# Side-chain replacements in a minibinder for a TPR-like protein

The target is a TPR-like protein from leotiomyceta.

Target sequence: MVGHAYHLRGRWDAAEELEVQVMETSKKKLGADHPSTLTSMANLASTYRNQGRWDAAEELEVQVMETSKKKLGADHPDTLTSMANLAATYRNQGRHTLTSMNNLAFTLKGQGLTNKAISLMENCCKLQAVVLGPQHPYTISSREALTTWRLEVRELSERNYS

Starting binder sequence: MRAFIRAFRFGIREARRNPSPEAIEILEGQIEQIRELLEDPSLSEEDRREFEELLRESRELLRRLRAQ

Predicted complex (target, then binder):
Amino acid sequence: MVGHAYHLRGRWDAAEELEVQVMETSKKKLGADHPSTLTSMANLASTYRNQGRWDAAEELEVQVMETSKKKLGADHPDTLTSMANLAATYRNQGRHTLTSMNNLAFTLKGQGLTNKAISLMENCCKLQAVVLGPQHPYTISSREALTTWRLEVRELSERNYS
Amino acid sequence: MRAFIRAFRFGIREARRNPSPEAIEILEGQIEQIRELLEDPSLSEEDRREFEELLRESRELLRRLRAQ
Repeated sequence: MVGHAYHLRGRWDAAEELEVQVMETSKKKLGADHPSTLTSMANLASTYRNQGRWDAAEELEVQVMETSKKKLGADHPDTLTSMANLAATYRNQGRHTLTSMNNLAFTLKGQGLTNKAISLMENCCKLQAVVLGPQHPYTISSREALTTWRLEVRELSERNYS
Repeated sequence: MRAFIRAFRFGIREARRNPSPEAIEILEGQIEQIRELLEDPSLSEEDRREFEELLRESRELLRRLRAQ
């Protein structure tokens, strides 16, 4: 019933607290490879995914997937579920990563490290075009910033050659 | 540093999933950035190891894509 039928944000924090306790106790008492421990890790990873904490989710999901594959086989339904969960976590990490790259590029620009900012934004734009599409608002916005920064560098270089 | 590692890992995954001229460009840019980051002597040994692995993976995939 935790988190069901109610606004889920506060319920995910409560679920996390209980699930950490269950997982740690299960690891200690039953071992990291025990089916009950794997279930508790999967539950906690699900809570992390819903909180947007995809790195934390990945850490648990890799362990569950590798252990399930070893113990149950690659084709077992539990193994396939763990693979699907990990794939979803990777996809969300990718979207978050694109935002982080863009933010970091603007930070570098503000610090005066304009050539590094341009380099990072170039990669950000290429990845955005592949992942989100060349006409996606984020891709367009990043491309516009890149164009502006390249022109600024060219103009400063020309001015310093007086 | 962890944001860069995630970005490079993501770029490799996308290039592997969608082989294309764009994937080649992504890997080329990524390799150059990793080289610049590895020039920082203050980089932790853990981060250096991660970047070296990502560089190796990027170069291997790029080599494969260019051979197609």

All structures and outcomes here come from computational prediction, not measurement, so real binding may differ.

## 1. Candidate F10E

The F10E variant is predicted to lose strength against the starting design. F10, on the binder's first helix, packs against target G94, L98, L127 and V131. With glutamate there, the model cannot place the binder reliably. Burying a charge in this nonpolar patch is probably costly, and F10 stays.

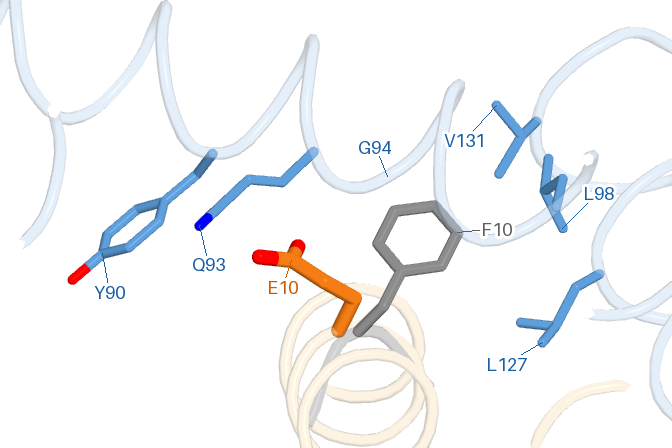
F10E overlaid on the earlier pose near target G94, L98, L127 and V131, with the old side chain gray, the new one orange and target residues blue. Only one of the repeated predictions is pictured each time, with dashes for its possible hydrogen bonds; the description keeps to bonds found in a majority of the models.

## 2. Candidate F10R

F10R also comes out weaker than the starting design in the prediction. Again, a well-defined fit against target G94, L98, L127 and V131 gives way to an uncertain placement. Since both charges fare poorly, the patch seems to need a hydrophobic partner. F10 remains.

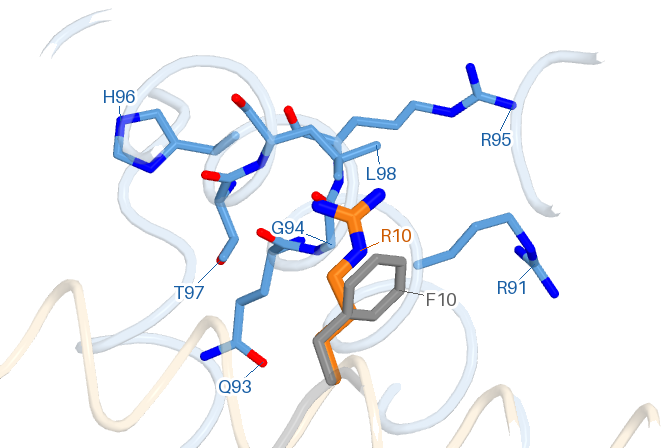
F10R overlaid on the earlier pose near target Q93, G94, T97 and L98.

## 3. Candidate E14K

After E14K, the predicted affinity is lower. E14, on the binder's first helix, rests against target V131, while the lysine variant has no dependable bound arrangement. Losing a nonpolar contact does not explain why reversing the charge should matter. E14 is retained.

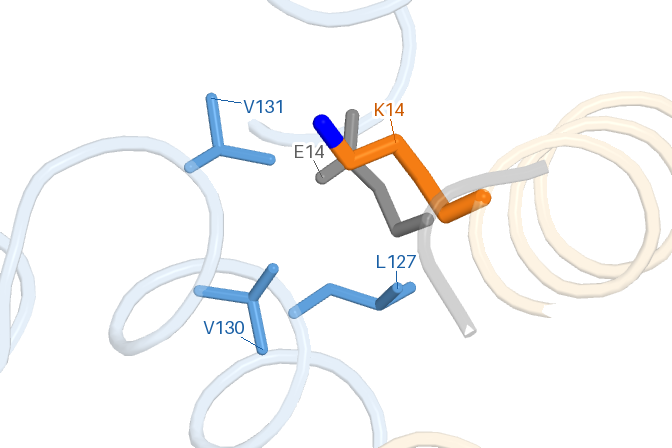
E14K beside target L127, V130 and V131.

## 4. Candidate F10L

In a word, the prediction for F10L is better. Leucine keeps the contacts with target G94, L98 and L127, and trades V131 for T97. It is hydrophobic like phenylalanine, but its smaller, branched shape may settle more comfortably into the patch. This becomes the best design so far.

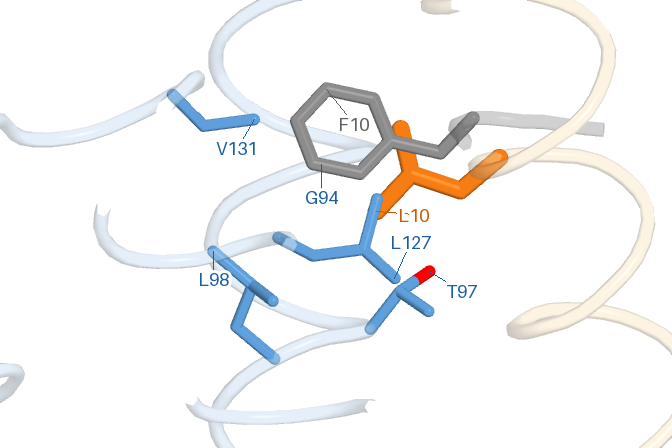
F10L among target G94, T97, L98, L127 and V131.

## 5. Candidate E36M

The modelled interaction of the E36M variant is weaker than that of the best design so far. E36, on the binder's second helix, only grazes target S119, and with methionine the binder's placement becomes uncertain. So faint a contact offers little explanation. The replacement is dropped.

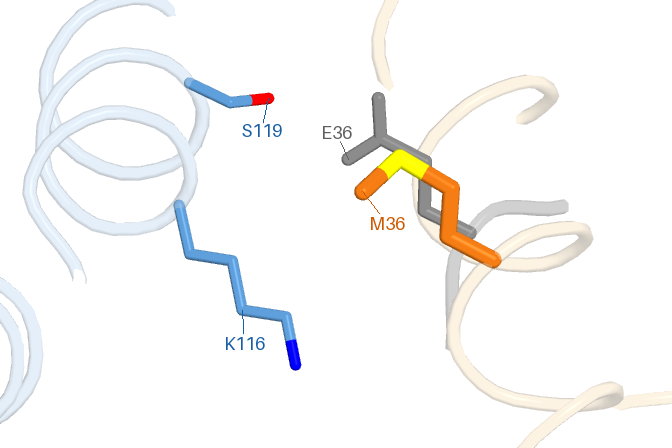
E36M near target K116 and S119.

## 6. Candidate E22K

Set against the best design so far, E22K is predicted to be far weaker. E22, on the binder's second helix, just brushes target V130, and the lysine variant yields no trustworthy complex. An added positive charge might be unwelcome in the region of target K126, though no contact demonstrates this. E22 stays.

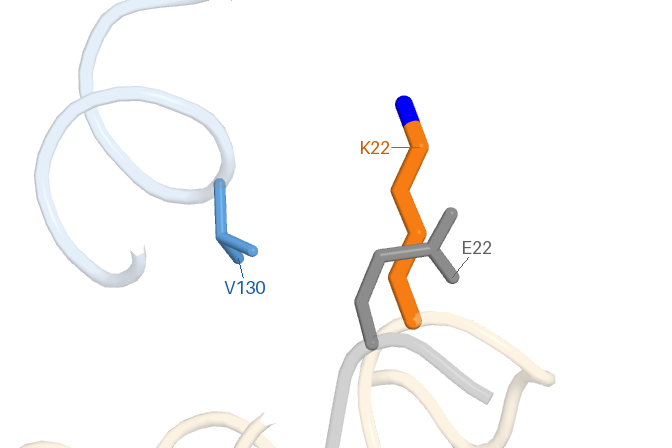
E22K near target V130.

## 7. Candidate F4M

After F4M, the expected affinity is about the same. F4, on the binder's first helix, lies against target L104 and L120, and methionine reaches both too. Binder E14 also picks up a contact with target L127. A flexible hydrophobic chain can apparently stand in for the ring, but with no clear gain it is not carried forward.

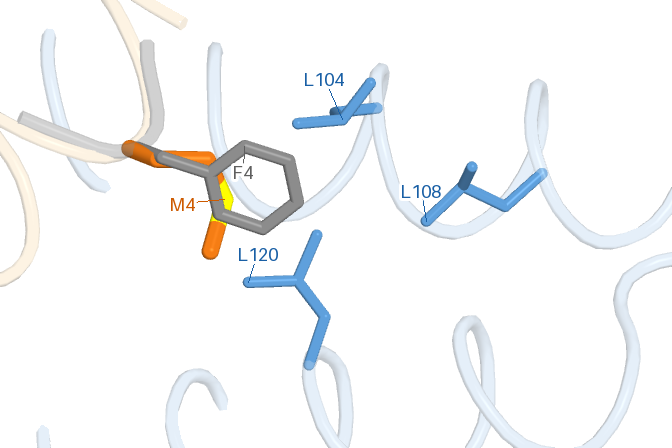
F4M beside target L104, L108 and L120.

## 8. Candidate F4Y

The computed verdict on F4Y is much better. Tyrosine packs against the same target leucines, L104 and L120. New contacts appear elsewhere: binder R6 with target T97, binder E14 with target L127, and binder E25 with target K126.

The added hydroxyl has no evident hydrogen-bond partner, so its role is uncertain. It may shift the ring enough to seat both helices more closely. The best design so far now carries F10L and F4Y.

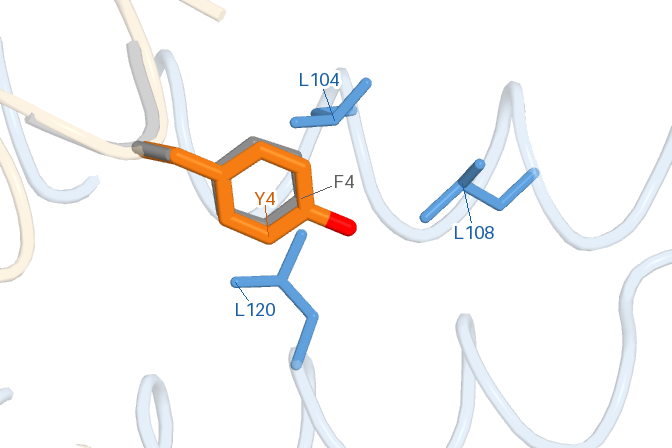
F4Y beside target L104, L108 and L120.

## 9. Candidate Y4W

The Y4W variant loses a great deal of predicted strength against the best design so far. Tryptophan still meets target L104 and L120, so the contacts alone do not account for the drop. The double ring may be too bulky for a site that accepts phenylalanine, methionine and tyrosine. Y4 is kept.

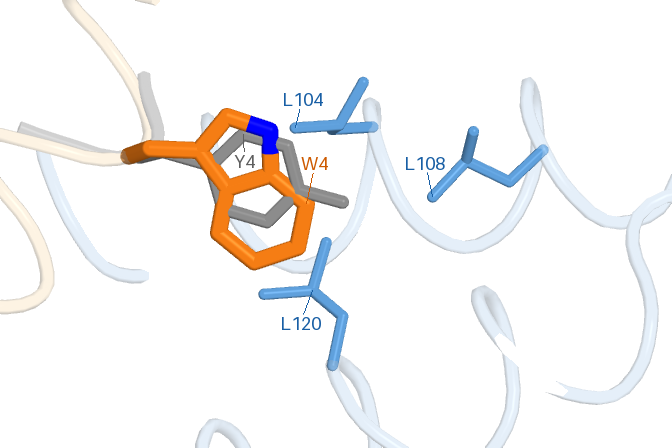
Y4W beside target L104, L108 and L120.

## 10. Candidate L37N

L37N and the best design so far are roughly equivalent in the prediction. At this position on the binder's second helix, neither leucine nor asparagine makes lasting contact with the target, which probably explains the tolerance. Binder Q33 regains a hydrogen bond to the backbone of target S119, present in the starting design, without a clear benefit. L37 stays.

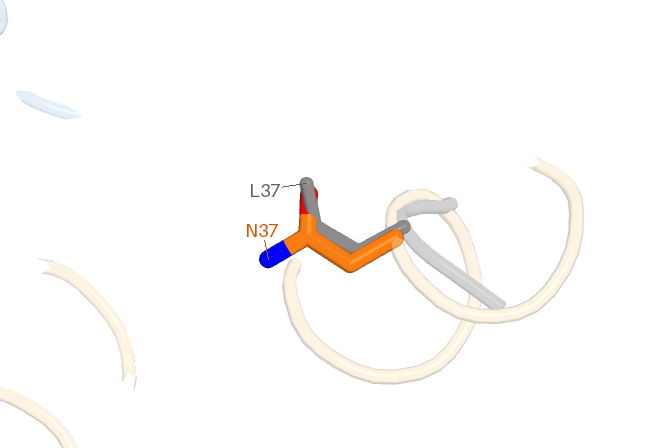
L37N, with no target residue close enough to be drawn.

## 11. Candidate A7S

After A7S, the predicted affinity is higher. On the binder's first helix, serine sits against target M101 just as alanine does. Meanwhile, binder E14 loses touch with target L127, and binder E25 gives up both its packing and its backbone hydrogen bond with target K126.

These changes do not explain the gain. Serine may fill the space slightly better while remaining small. A7S joins F10L and F4Y in the best design so far.

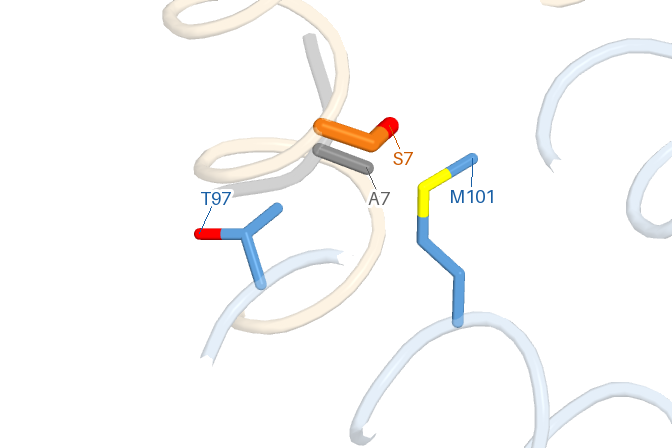
A7S beside target T97 and M101.

## 12. Candidate E36M

On this updated binder, the prediction for E36M is once more worse. This time the complex is well enough defined to show methionine skimming target S119, as glutamate does. A hydrophobic side chain seems to find nothing to bury at this edge, where a charged one can stay in water. E36 remains.

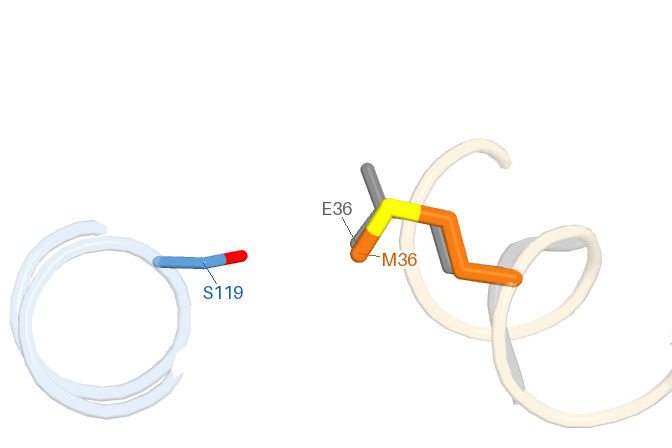
E36M near target S119.

## 13. Candidate Y4W

With S7 in place, the Y4W variant again falls far short of the best design so far in modelled strength. Tryptophan, like tyrosine, contacts target L104 and L120. The repeat supports the idea of a size limit and shows that touching the same residues need not mean fitting equally well. Y4 stays.

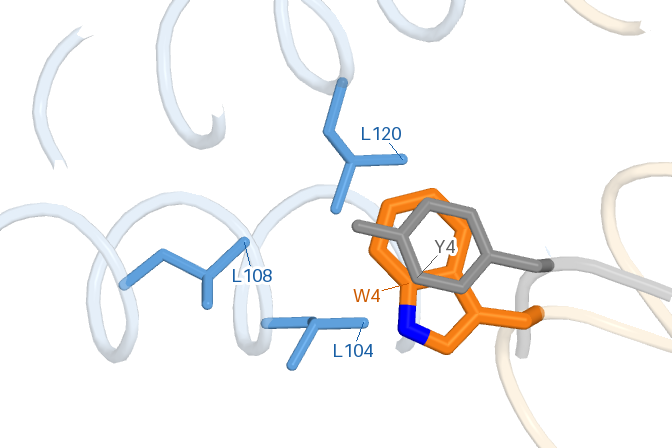
Y4W in the S7 binder, beside target L104, L108 and L120.

## 14. Candidate R6A

R6A is predicted to be about level with the best design so far. R6, on the binder's first helix, forms a salt bridge with target D55 in the starting design, but by now only packs against target T97. Alanine preserves that contact, suggesting that the long charged chain adds little. The replacement is not adopted.

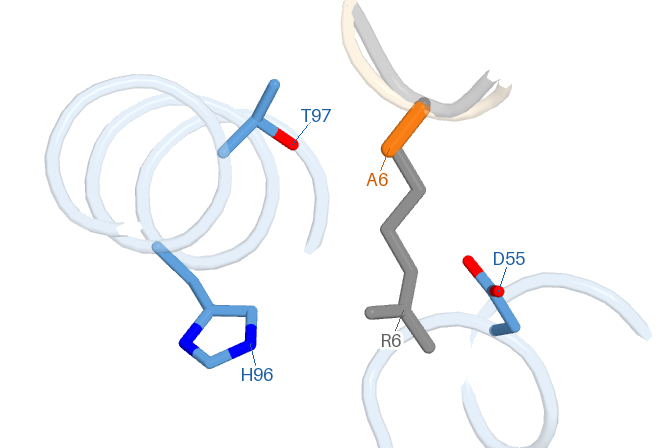
R6A near target D55, H96 and T97.

## 15. Candidate I26Q

After I26Q, the computed affinity is much lower. I26, on the binder's second helix, nestles against target K126, L127 and V130. Glutamine keeps the first two but loses V130, and a new contact between binder A3 and target S100 does not compensate. A polar amide is probably a poor substitute for a branched hydrocarbon on this surface. I26 is retained.

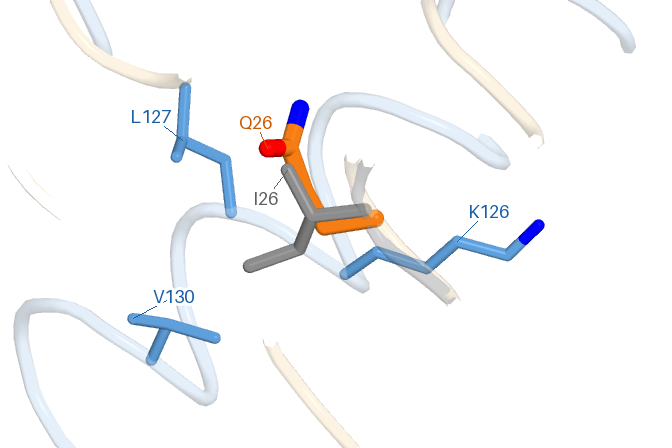
I26Q beside target K126, L127 and V130.

## 16. Candidate Q30V

Summed up in a word, the prediction for Q30V is neutral. Both side chains, on the binder's second helix, only graze target N123. Binder G29 gains a backbone hydrogen bond with that residue and binder E14 contacts target L127, while binder I26 loses target K126. These shifts may offset one another, and Q30 stays.

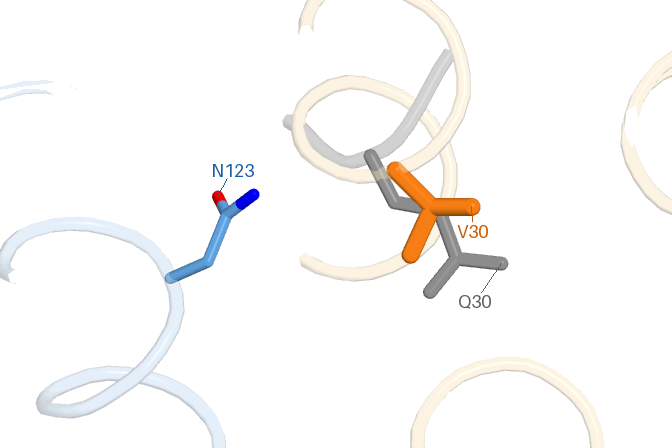
Q30V near target N123.

## The final design and what the target favors

The best design overall carries F4Y, A7S and F10L. It is predicted to bind far more strongly than the starting design, with a confidently modelled interface.

Final binder sequence: MRAYIRSFRLGIREARRNPSPEAIEILEGQIEQIRELLEDPSLSEEDRREFEELLRESRELLRRLRAQ

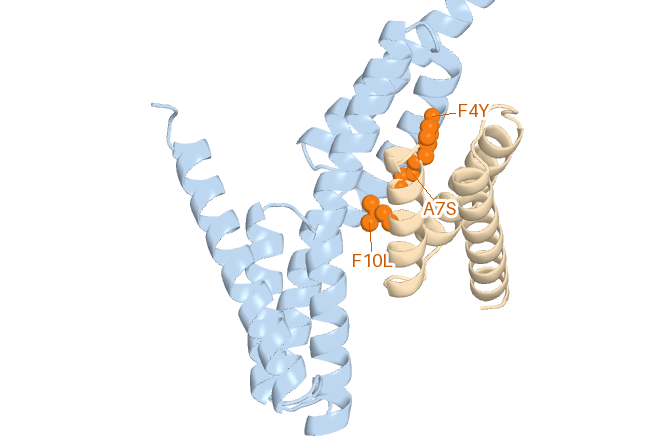
The final complex, with the target pale blue, the binder pale orange and the side chains that differ from the start as orange spheres.

The predictions favor well-fitted, mostly nonpolar packing against the target's helices. Binder position 4 does best with tyrosine against target L104 and L120. Position 7 prefers serine to alanine against target M101. Position 10 favors a hydrophobic side chain, leucine over phenylalanine, against target G94, T97, L98 and L127. Position 26 favors the branched, hydrophobic isoleucine against target K126, L127 and V130.

Around these, binder R13 packs against target Y90 and hydrogen-bonds to its backbone and to target Q93, while binder Q33 hydrogen-bonds to target N123. Neither is varied, so their contributions are untested. Binder positions 6, 30 and 37 tolerate the replacements tried.

The predictions argue against either charge at binder position 10, tryptophan at 4 and glutamine at 26. They also favor keeping the binder's glutamates over lysine at 14 and 22 and over methionine at 36, even where the contact with the target is slight.